# Fitting an antibody to a WYL domain, swap by swap

The chemical problem here is a mixed surface. The target, a WYL domain-containing protein from Paenibacillus, presents greasy side chains on beta strands, interspersed with charged and polar groups. An antibody Fv has to cover the former without stranding the latter away from water or a hydrogen-bond partner. All structures and binding changes below are computational predictions, not experimental observations.

Target sequence: MLPWQKYTGRMVEIIYGDRSGQFSKRMIVIRSVQPDFIRAYCMERGAVRCFAIDRILAVQPVPSVKRTPSTSARQRELA

Starting Fv: VH: EVQLVQSGAEVKKPGSSVKVSCKASGGTSRNYLDSWVRQAPGQGLEWMGGIISNMGTTNYAQKFQGRVTITADESTSTAYMELSSLRSEDTAVYYCARLQLSPKNSVWSWGQGTLVTVSS VL: NFMLTQPHSVSESPGKTVTISCTRSSGNIGSSGVYWYQQRPGSAPTTVIYRGSKRPSGVPDRFSGSIDSSSNSASLTISGLKTEDEADYYCQSLKFGIAAAVFGGGTKLTVL

Numbering runs sequentially along each chain rather than following an antibody scheme. Binder residues carry VH or VL, and residues without a chain label belong to the target.

At the start, VH Met55 lies against the strands around Ile15 and Ala58, while VH Leu101 and VL Phe96 share Phe23 and Leu57. VL Arg51 hydrogen-bonds to the Ser20 backbone, and the VH Pro103 backbone to Gln22.

## 1. VH M55F

VH Met55, in CDR-H2, touches Glu13, Ile15, Ala58, Val59 and Gln60, and its backbone hydrogen-bonds to Gln60. Under M55F, predicted binding is about the same, so methionine stays. The ring adds Ile14 and Lys25, but the hydrogen bond goes and VH Asn31 loses Lys25. The gains and losses probably cancel.

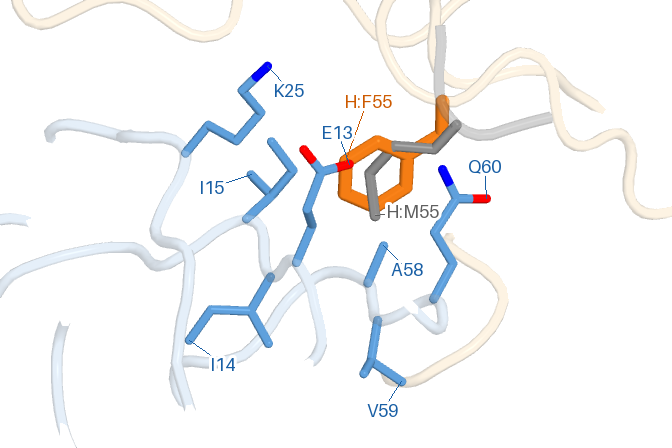
VH M55F, with the old side chain gray, the new one orange, and target Glu13, Ile14, Ile15, Lys25, Ala58, Val59 and Gln60 blue. Throughout, dashed lines are the polar contacts of just the one model drawn; some don't hold up in repeat predictions, and the text doesn't count them.

## 2. VH N31D and VH M55L

This mutant changes VH Asn31, which rests against Lys25 from CDR-H1, along with VH Met55 on the strands. Predicted binding shows no real movement, and neither swap is kept. The aspartate forms a salt bridge with Lys25, while leucine retains the backbone hydrogen bond but packs against only Glu13 and Ile15. The charge pair may offset the reduced coverage.

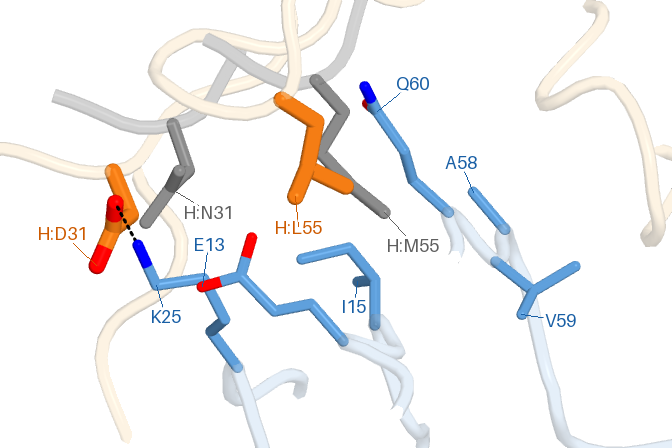
VH N31D and M55L with target Glu13, Ile15, Lys25, Ala58, Val59 and Gln60.

## 3. VH L99W

VH Leu99, in CDR-H3, just grazes Phe23. The L99W change hurts predicted binding and is dropped. The mutant has no reliable bound structure, so we can only infer that the indole is too bulky here.

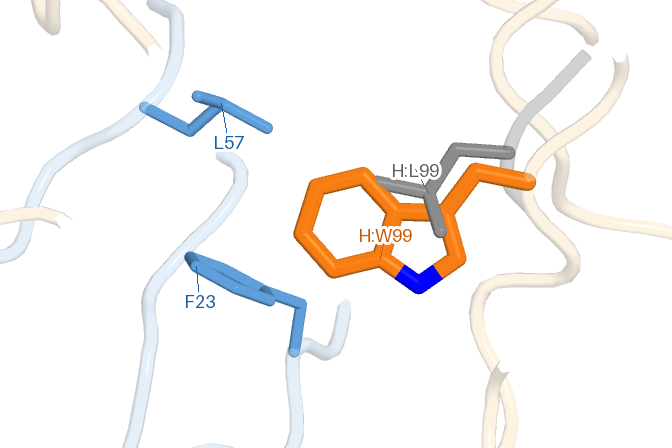
VH L99W with target Phe23 and Leu57.

## 4. VH L101T

VH Leu101, also in CDR-H3, sits against Ile15, Phe23 and Leu57. Under L101T, computed binding is worse, so leucine remains. The new contacts are uncertain, but a short, polar threonine probably cannot span that hydrophobic cluster.

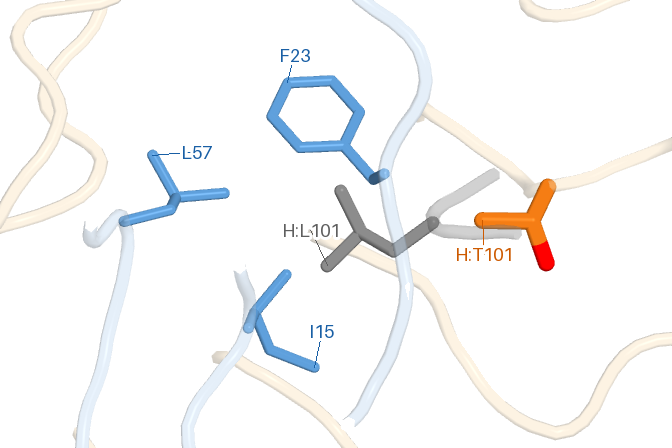
VH L101T laid onto the earlier design's pose, with target Ile15, Phe23 and Leu57.

## 5. VH S102D

Next door, VH Ser102 only brushes Phe23. For S102D, the binding prediction is flat, and serine stays. Aspartate remains just as peripheral, apparently without a partner for its charge. VH Met55 loses Val59 and VH Leu101 loses Leu57, at no evident cost.

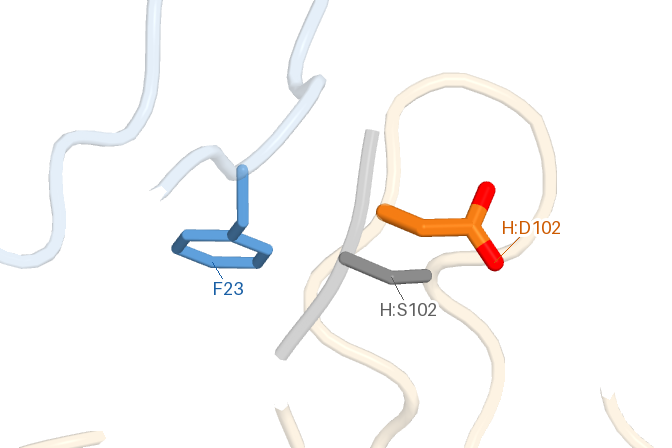
VH S102D beside target Phe23.

## 6. VL G30W and VL L94Y

VL Gly30 in CDR-L1 skims Arg19, and VL Leu94 in CDR-L3 skims Phe23 and Leu57. Together, G30W and L94Y are neutral for predicted binding and are set aside.

Tryptophan covers Gly17, Gly21, Phe23 and Arg55, and tyrosine meets Phe23 and Leu57. New hydrogen bonds link VH Thr57 to Gln60, VH Ser106 to Gln22, and VL Ser32 to the Arg19 backbone. However, VH Asn31 loses Lys25 and VH Leu101 loses Leu57. The contacts alone don't explain why so much new packing buys nothing.

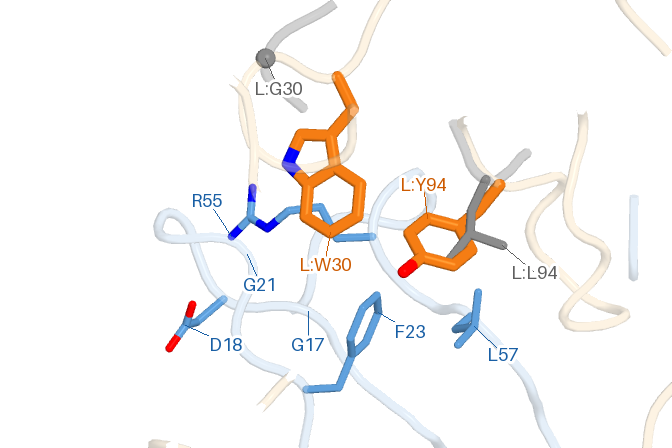
VL G30W and L94Y with target Gly17, Asp18, Gly21, Phe23, Arg55 and Leu57.

## 7. VH K104R

VH Lys104, in CDR-H3, has marginal contact with Gln22. Under K104R, modelled binding is essentially unaffected, so lysine is retained. Arginine preserves the charge and makes no lasting target contact, suggesting that it mostly faces solvent.

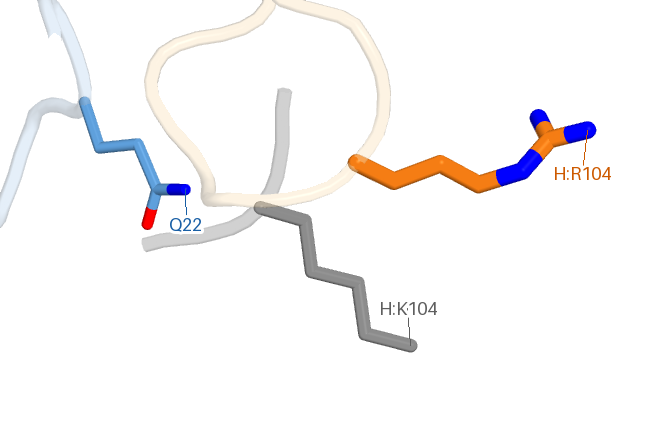
VH K104R near target Gln22.

## 8. VL F96W and VL A99L

In CDR-L3, VL Phe96 covers Phe23 and Asp54 through Leu57, while VL Ala99 touches Leu57. With F96W and A99L, predicted binding goes down, and both are discarded. No dependable pose emerges. Enlarging two residues against Leu57 may overcrowd it, though neither swap can be blamed individually.

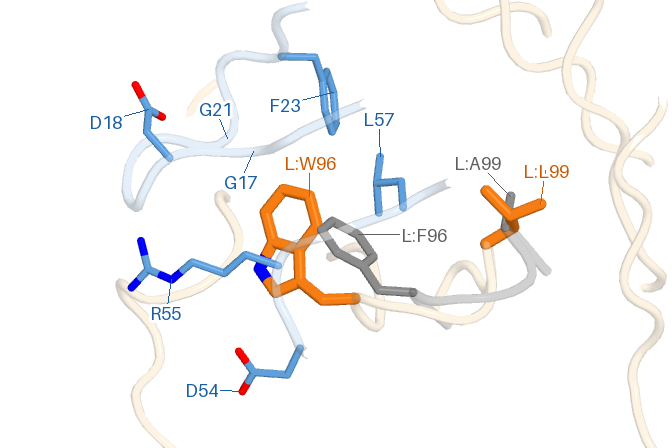
VL F96W and A99L with target Gly17, Asp18, Gly21, Phe23, Asp54, Arg55 and Leu57.

## 9. VH T57N

VH Thr57, in CDR-H2, lightly touches Val59 and Gln60. The T57N change is neutral for computed binding and is not adopted. Asparagine hydrogen-bonds to the Val59 backbone, while VL Phe96 loses Phe23. The new bond may do little more than replace one to water.

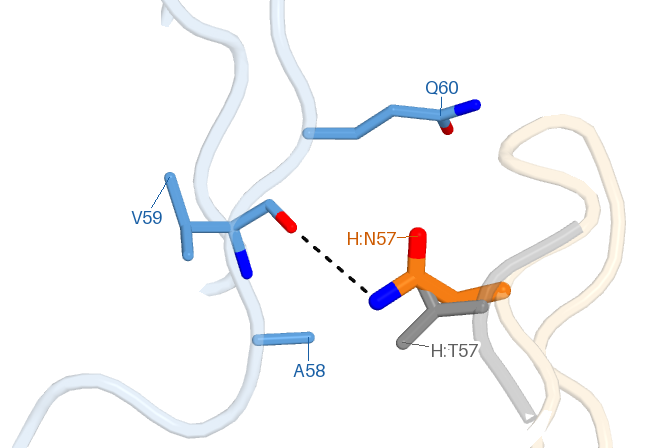
VH T57N with target Ala58, Val59 and Gln60.

## 10. VH G56M

Neighbouring VH Gly56 scarcely reaches Gln60. Under G56M, predicted binding holds level, so glycine stays. The added side chain hardly engages Gln60 either, which probably explains the result. Nearby, VH Met55 trades Val59 for Ile14, and VH Asn31 loses Lys25.

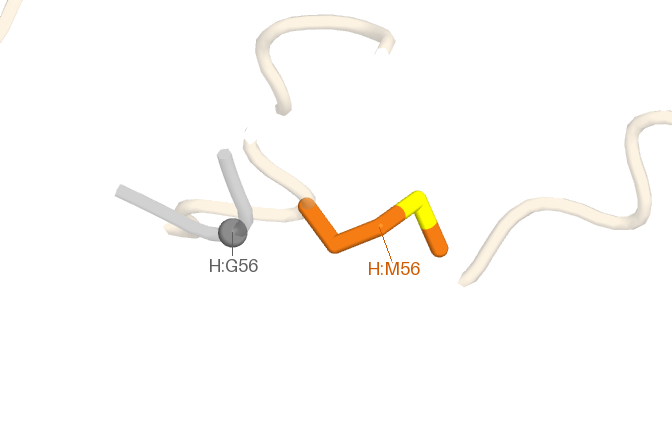
VH G56M, with no target residue close enough to draw.

## 11. VL G97F

VL Gly97, in CDR-L3, makes a backbone-to-backbone hydrogen bond with Ile56. For G97F, the predicted direction of binding is downward, and the swap is rejected. The complex cannot be placed with confidence. Such a close backbone approach plausibly leaves no room for a ring, or needs glycine's flexibility.

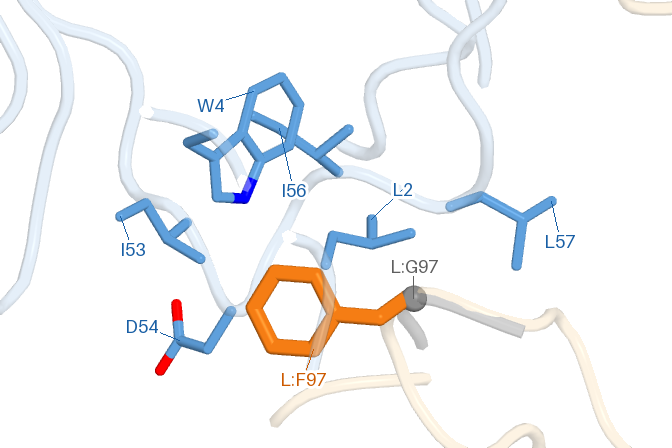
VL G97F laid onto the earlier design's pose, with target Leu2, Trp4, Ile53, Asp54, Ile56 and Leu57.

## 12. VH M55N and VH T57W

VH Met55 spans the strands around Ile15 and Ala58, with VH Thr57 at the fringe by Val59 and Gln60. Combining M55N and T57W hurts predicted binding, so neither survives. There is no trustworthy structure to inspect. Since phenylalanine and leucine are tolerated at VH 55 in this background, lost hydrophobicity is a reasonable suspect, but so is the tryptophan's bulk.

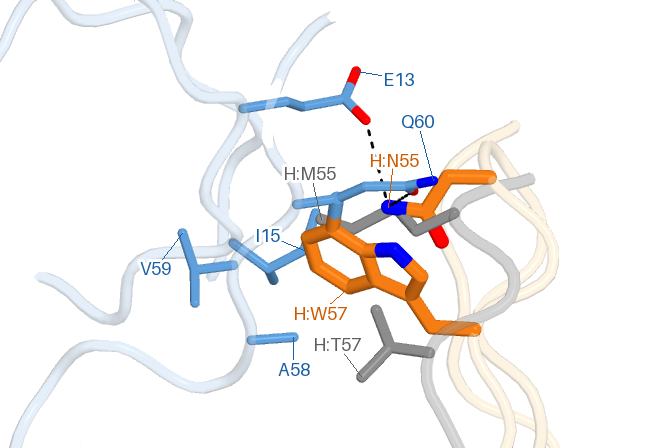
VH M55N and T57W with target Glu13, Ile15, Ala58, Val59 and Gln60.

## 13. VH I52M and VL G97I

VH Ile52, in CDR-H2, touches Ala58, and VL Gly97 pairs with the Ile56 backbone. Under I52M and G97I, modelled binding is worse, and the pair is dropped. The pose is unresolved. Crowding at VL 97 would fit mutant 11 too, although the methionine could contribute.

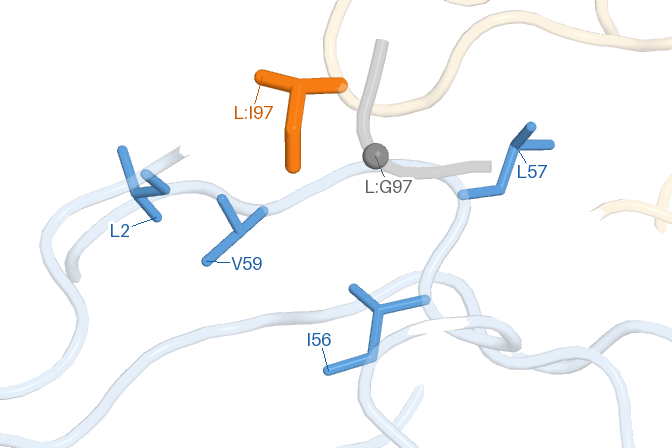
VL G97I with target Leu2, Ile56, Leu57 and Val59.

## 14. VH N31S and VH L101D

VH Asn31 contacts Lys25, and VH Leu101 covers Ile15, Phe23 and Leu57. With N31S and L101D, predicted binding falls, so both originals remain. No convincing complex results. Burying a carboxylate among hydrophobic residues is costly, and that reading agrees with mutant 4, but the serine's effect isn't isolated.

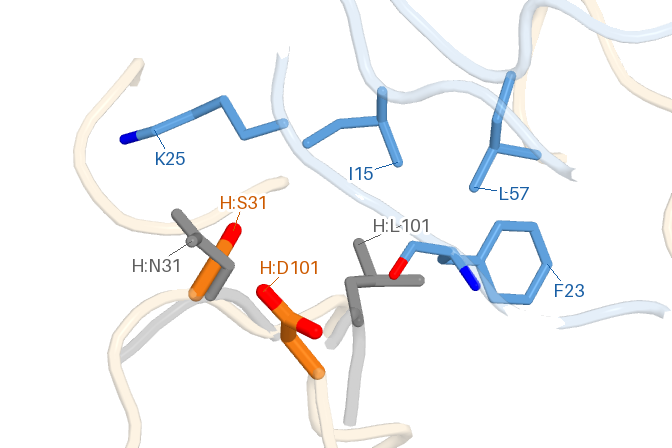
VH N31S and L101D laid onto the earlier design's pose, with target Ile15, Phe23, Lys25 and Leu57.

## 15. VL G33F

VL Gly33, in CDR-L1, has no consistent contact with the target. The G33F change helps predicted binding greatly, making this the best design so far.

The ring settles against Gly17, Gly21, Phe23 and Arg55. Next to it, VL Ser32 now touches Ser20 and hydrogen-bonds to the Arg19 backbone. Glycines leave their backbone accessible to a flat ring, and both phenylalanine and arginine make good aromatic partners, so the swap probably fills a gap. The tryptophan in mutant 6 reaches the same residues, but here the existing contacts are preserved, which may be the difference.

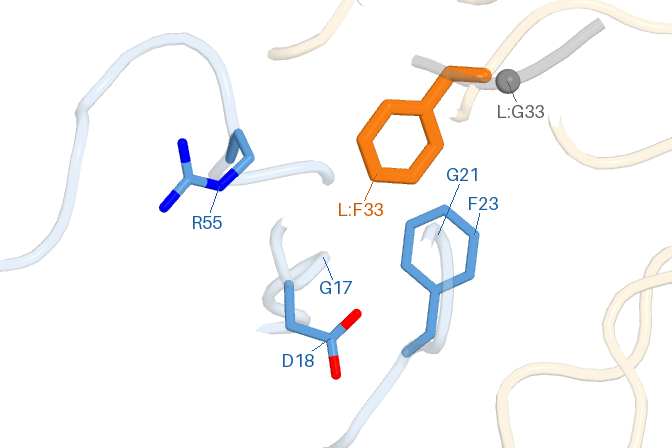
VL G33F with target Gly17, Asp18, Gly21, Phe23 and Arg55.

## 16. VH N54S

In the design carrying VL Phe33, VH Asn54 in CDR-H2 grazes Lys25. Under N54S, predicted binding is better, and the swap is carried forward. Serine only brushes Ile15, Lys25 and Gln60, but VH Met55 gains Ile14. A smaller neighbour may let the methionine seat more closely.

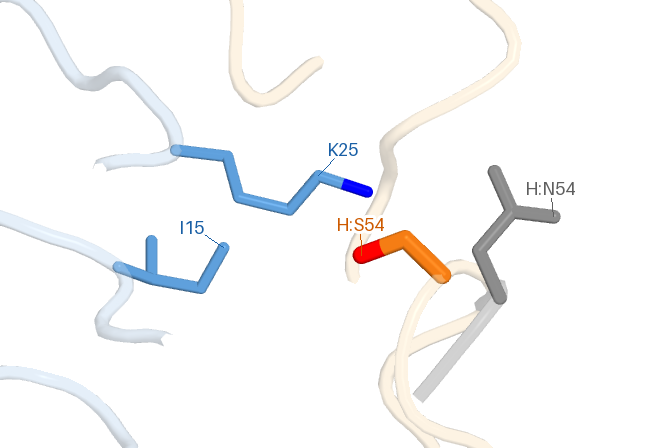
VH N54S with target Ile15 and Lys25.

## 17. VH T58I and VH Q100E

Neither VH Thr58 in CDR-H2 nor VH Gln100 in CDR-H3 steadily touches the target. With T58I and Q100E, predicted binding moves upward, and both join the best design so far.

The new residues make no stable target contact either. Elsewhere, the VH Ser54 backbone gains a hydrogen bond to Gln60, while VL Gly97 loses its bond to Ile56. Loop positioning or longer-range electrostatics could be involved, but the contacts don't establish why this helps or which swap matters.

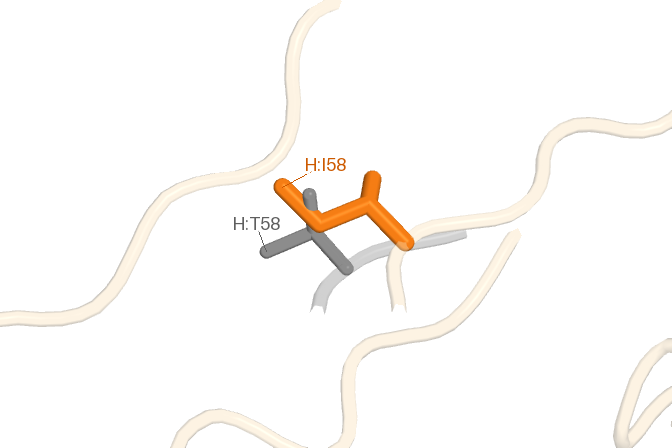
VH T58I, with no target residue near enough to show.

## 18. VH M55F

VH Met55 now covers Glu13 through Ile15 and Ala58 through Gln60. In this background, the M55F change hurts predicted binding, so methionine stays. The ring touches the same residues as in mutant 1, including Lys25, but hydrogen bonds from VH Asn31 to Lys25 and from the VH Ser54 backbone to Gln60 disappear. A previously neutral swap probably costs more now because there is more nearby to disturb.

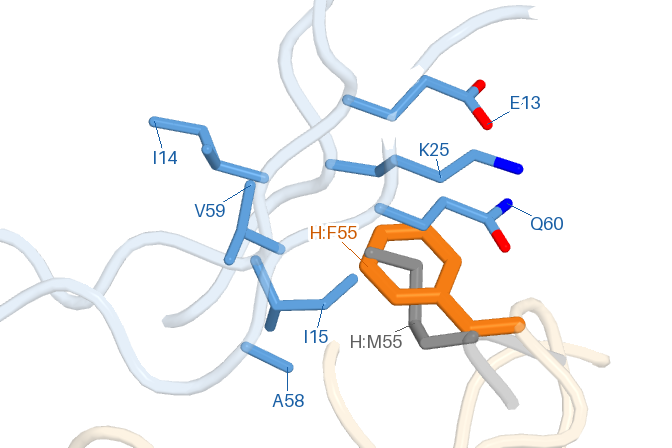
VH M55F with target Glu13, Ile14, Ile15, Lys25, Ala58, Val59 and Gln60.

## What this target wants

The overall best is mutant 17, which carries VL G33F plus VH N54S, T58I and Q100E. It is predicted to bind far better than the starting Fv, with a confidently modelled interface.

Final Fv: VH: EVQLVQSGAEVKKPGSSVKVSCKASGGTSRNYLDSWVRQAPGQGLEWMGGIISSMGTINYAQKFQGRVTITADESTSTAYMELSSLRSEDTAVYYCARLELSPKNSVWSWGQGTLVTVSS VL: NFMLTQPHSVSESPGKTVTISCTRSSGNIGSSFVYWYQQRPGSAPTTVIYRGSKRPSGVPDRFSGSIDSSSNSASLTISGLKTEDEADYYCQSLKFGIAAAVFGGGTKLTVL

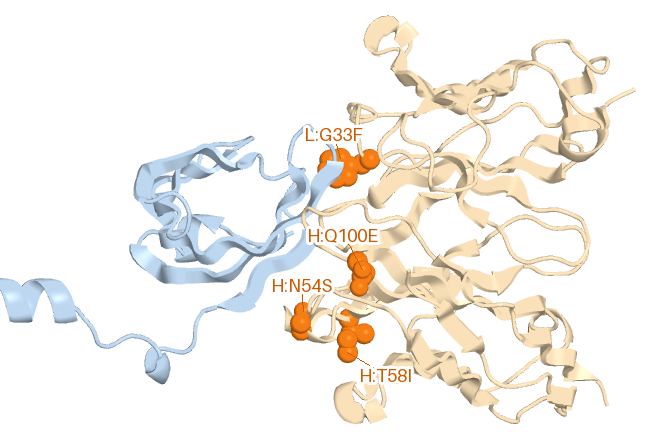
The whole final complex, with the target pale blue, the binder pale orange and side chains that differ from the start as orange spheres.

The predictions favor a hydrophobic core over Ile15, Phe23 and Leu57, supplied by leucine at VH 101 and phenylalanine at VL 96. Beside it, they favor an aromatic ring at VL 33 against Gly17, Gly21, Phe23 and Arg55, the largest single predicted gain. Across the strands, flexible methionine at VH 55 works well with a small serine at VH 54. Hydrogen bonds to Gln22, Lys25, Gln60 and the Arg19 and Ser20 backbones complete the rim.

The same predictions argue against polar residues at VH 101, tryptophan at VH 99, bulk at VL 97, and enlarging VL 96 and VL 99 together. Extra peripheral contacts often bring no predicted benefit. The favored approach is to fill uncovered surface while leaving the existing hydrophobic packing intact.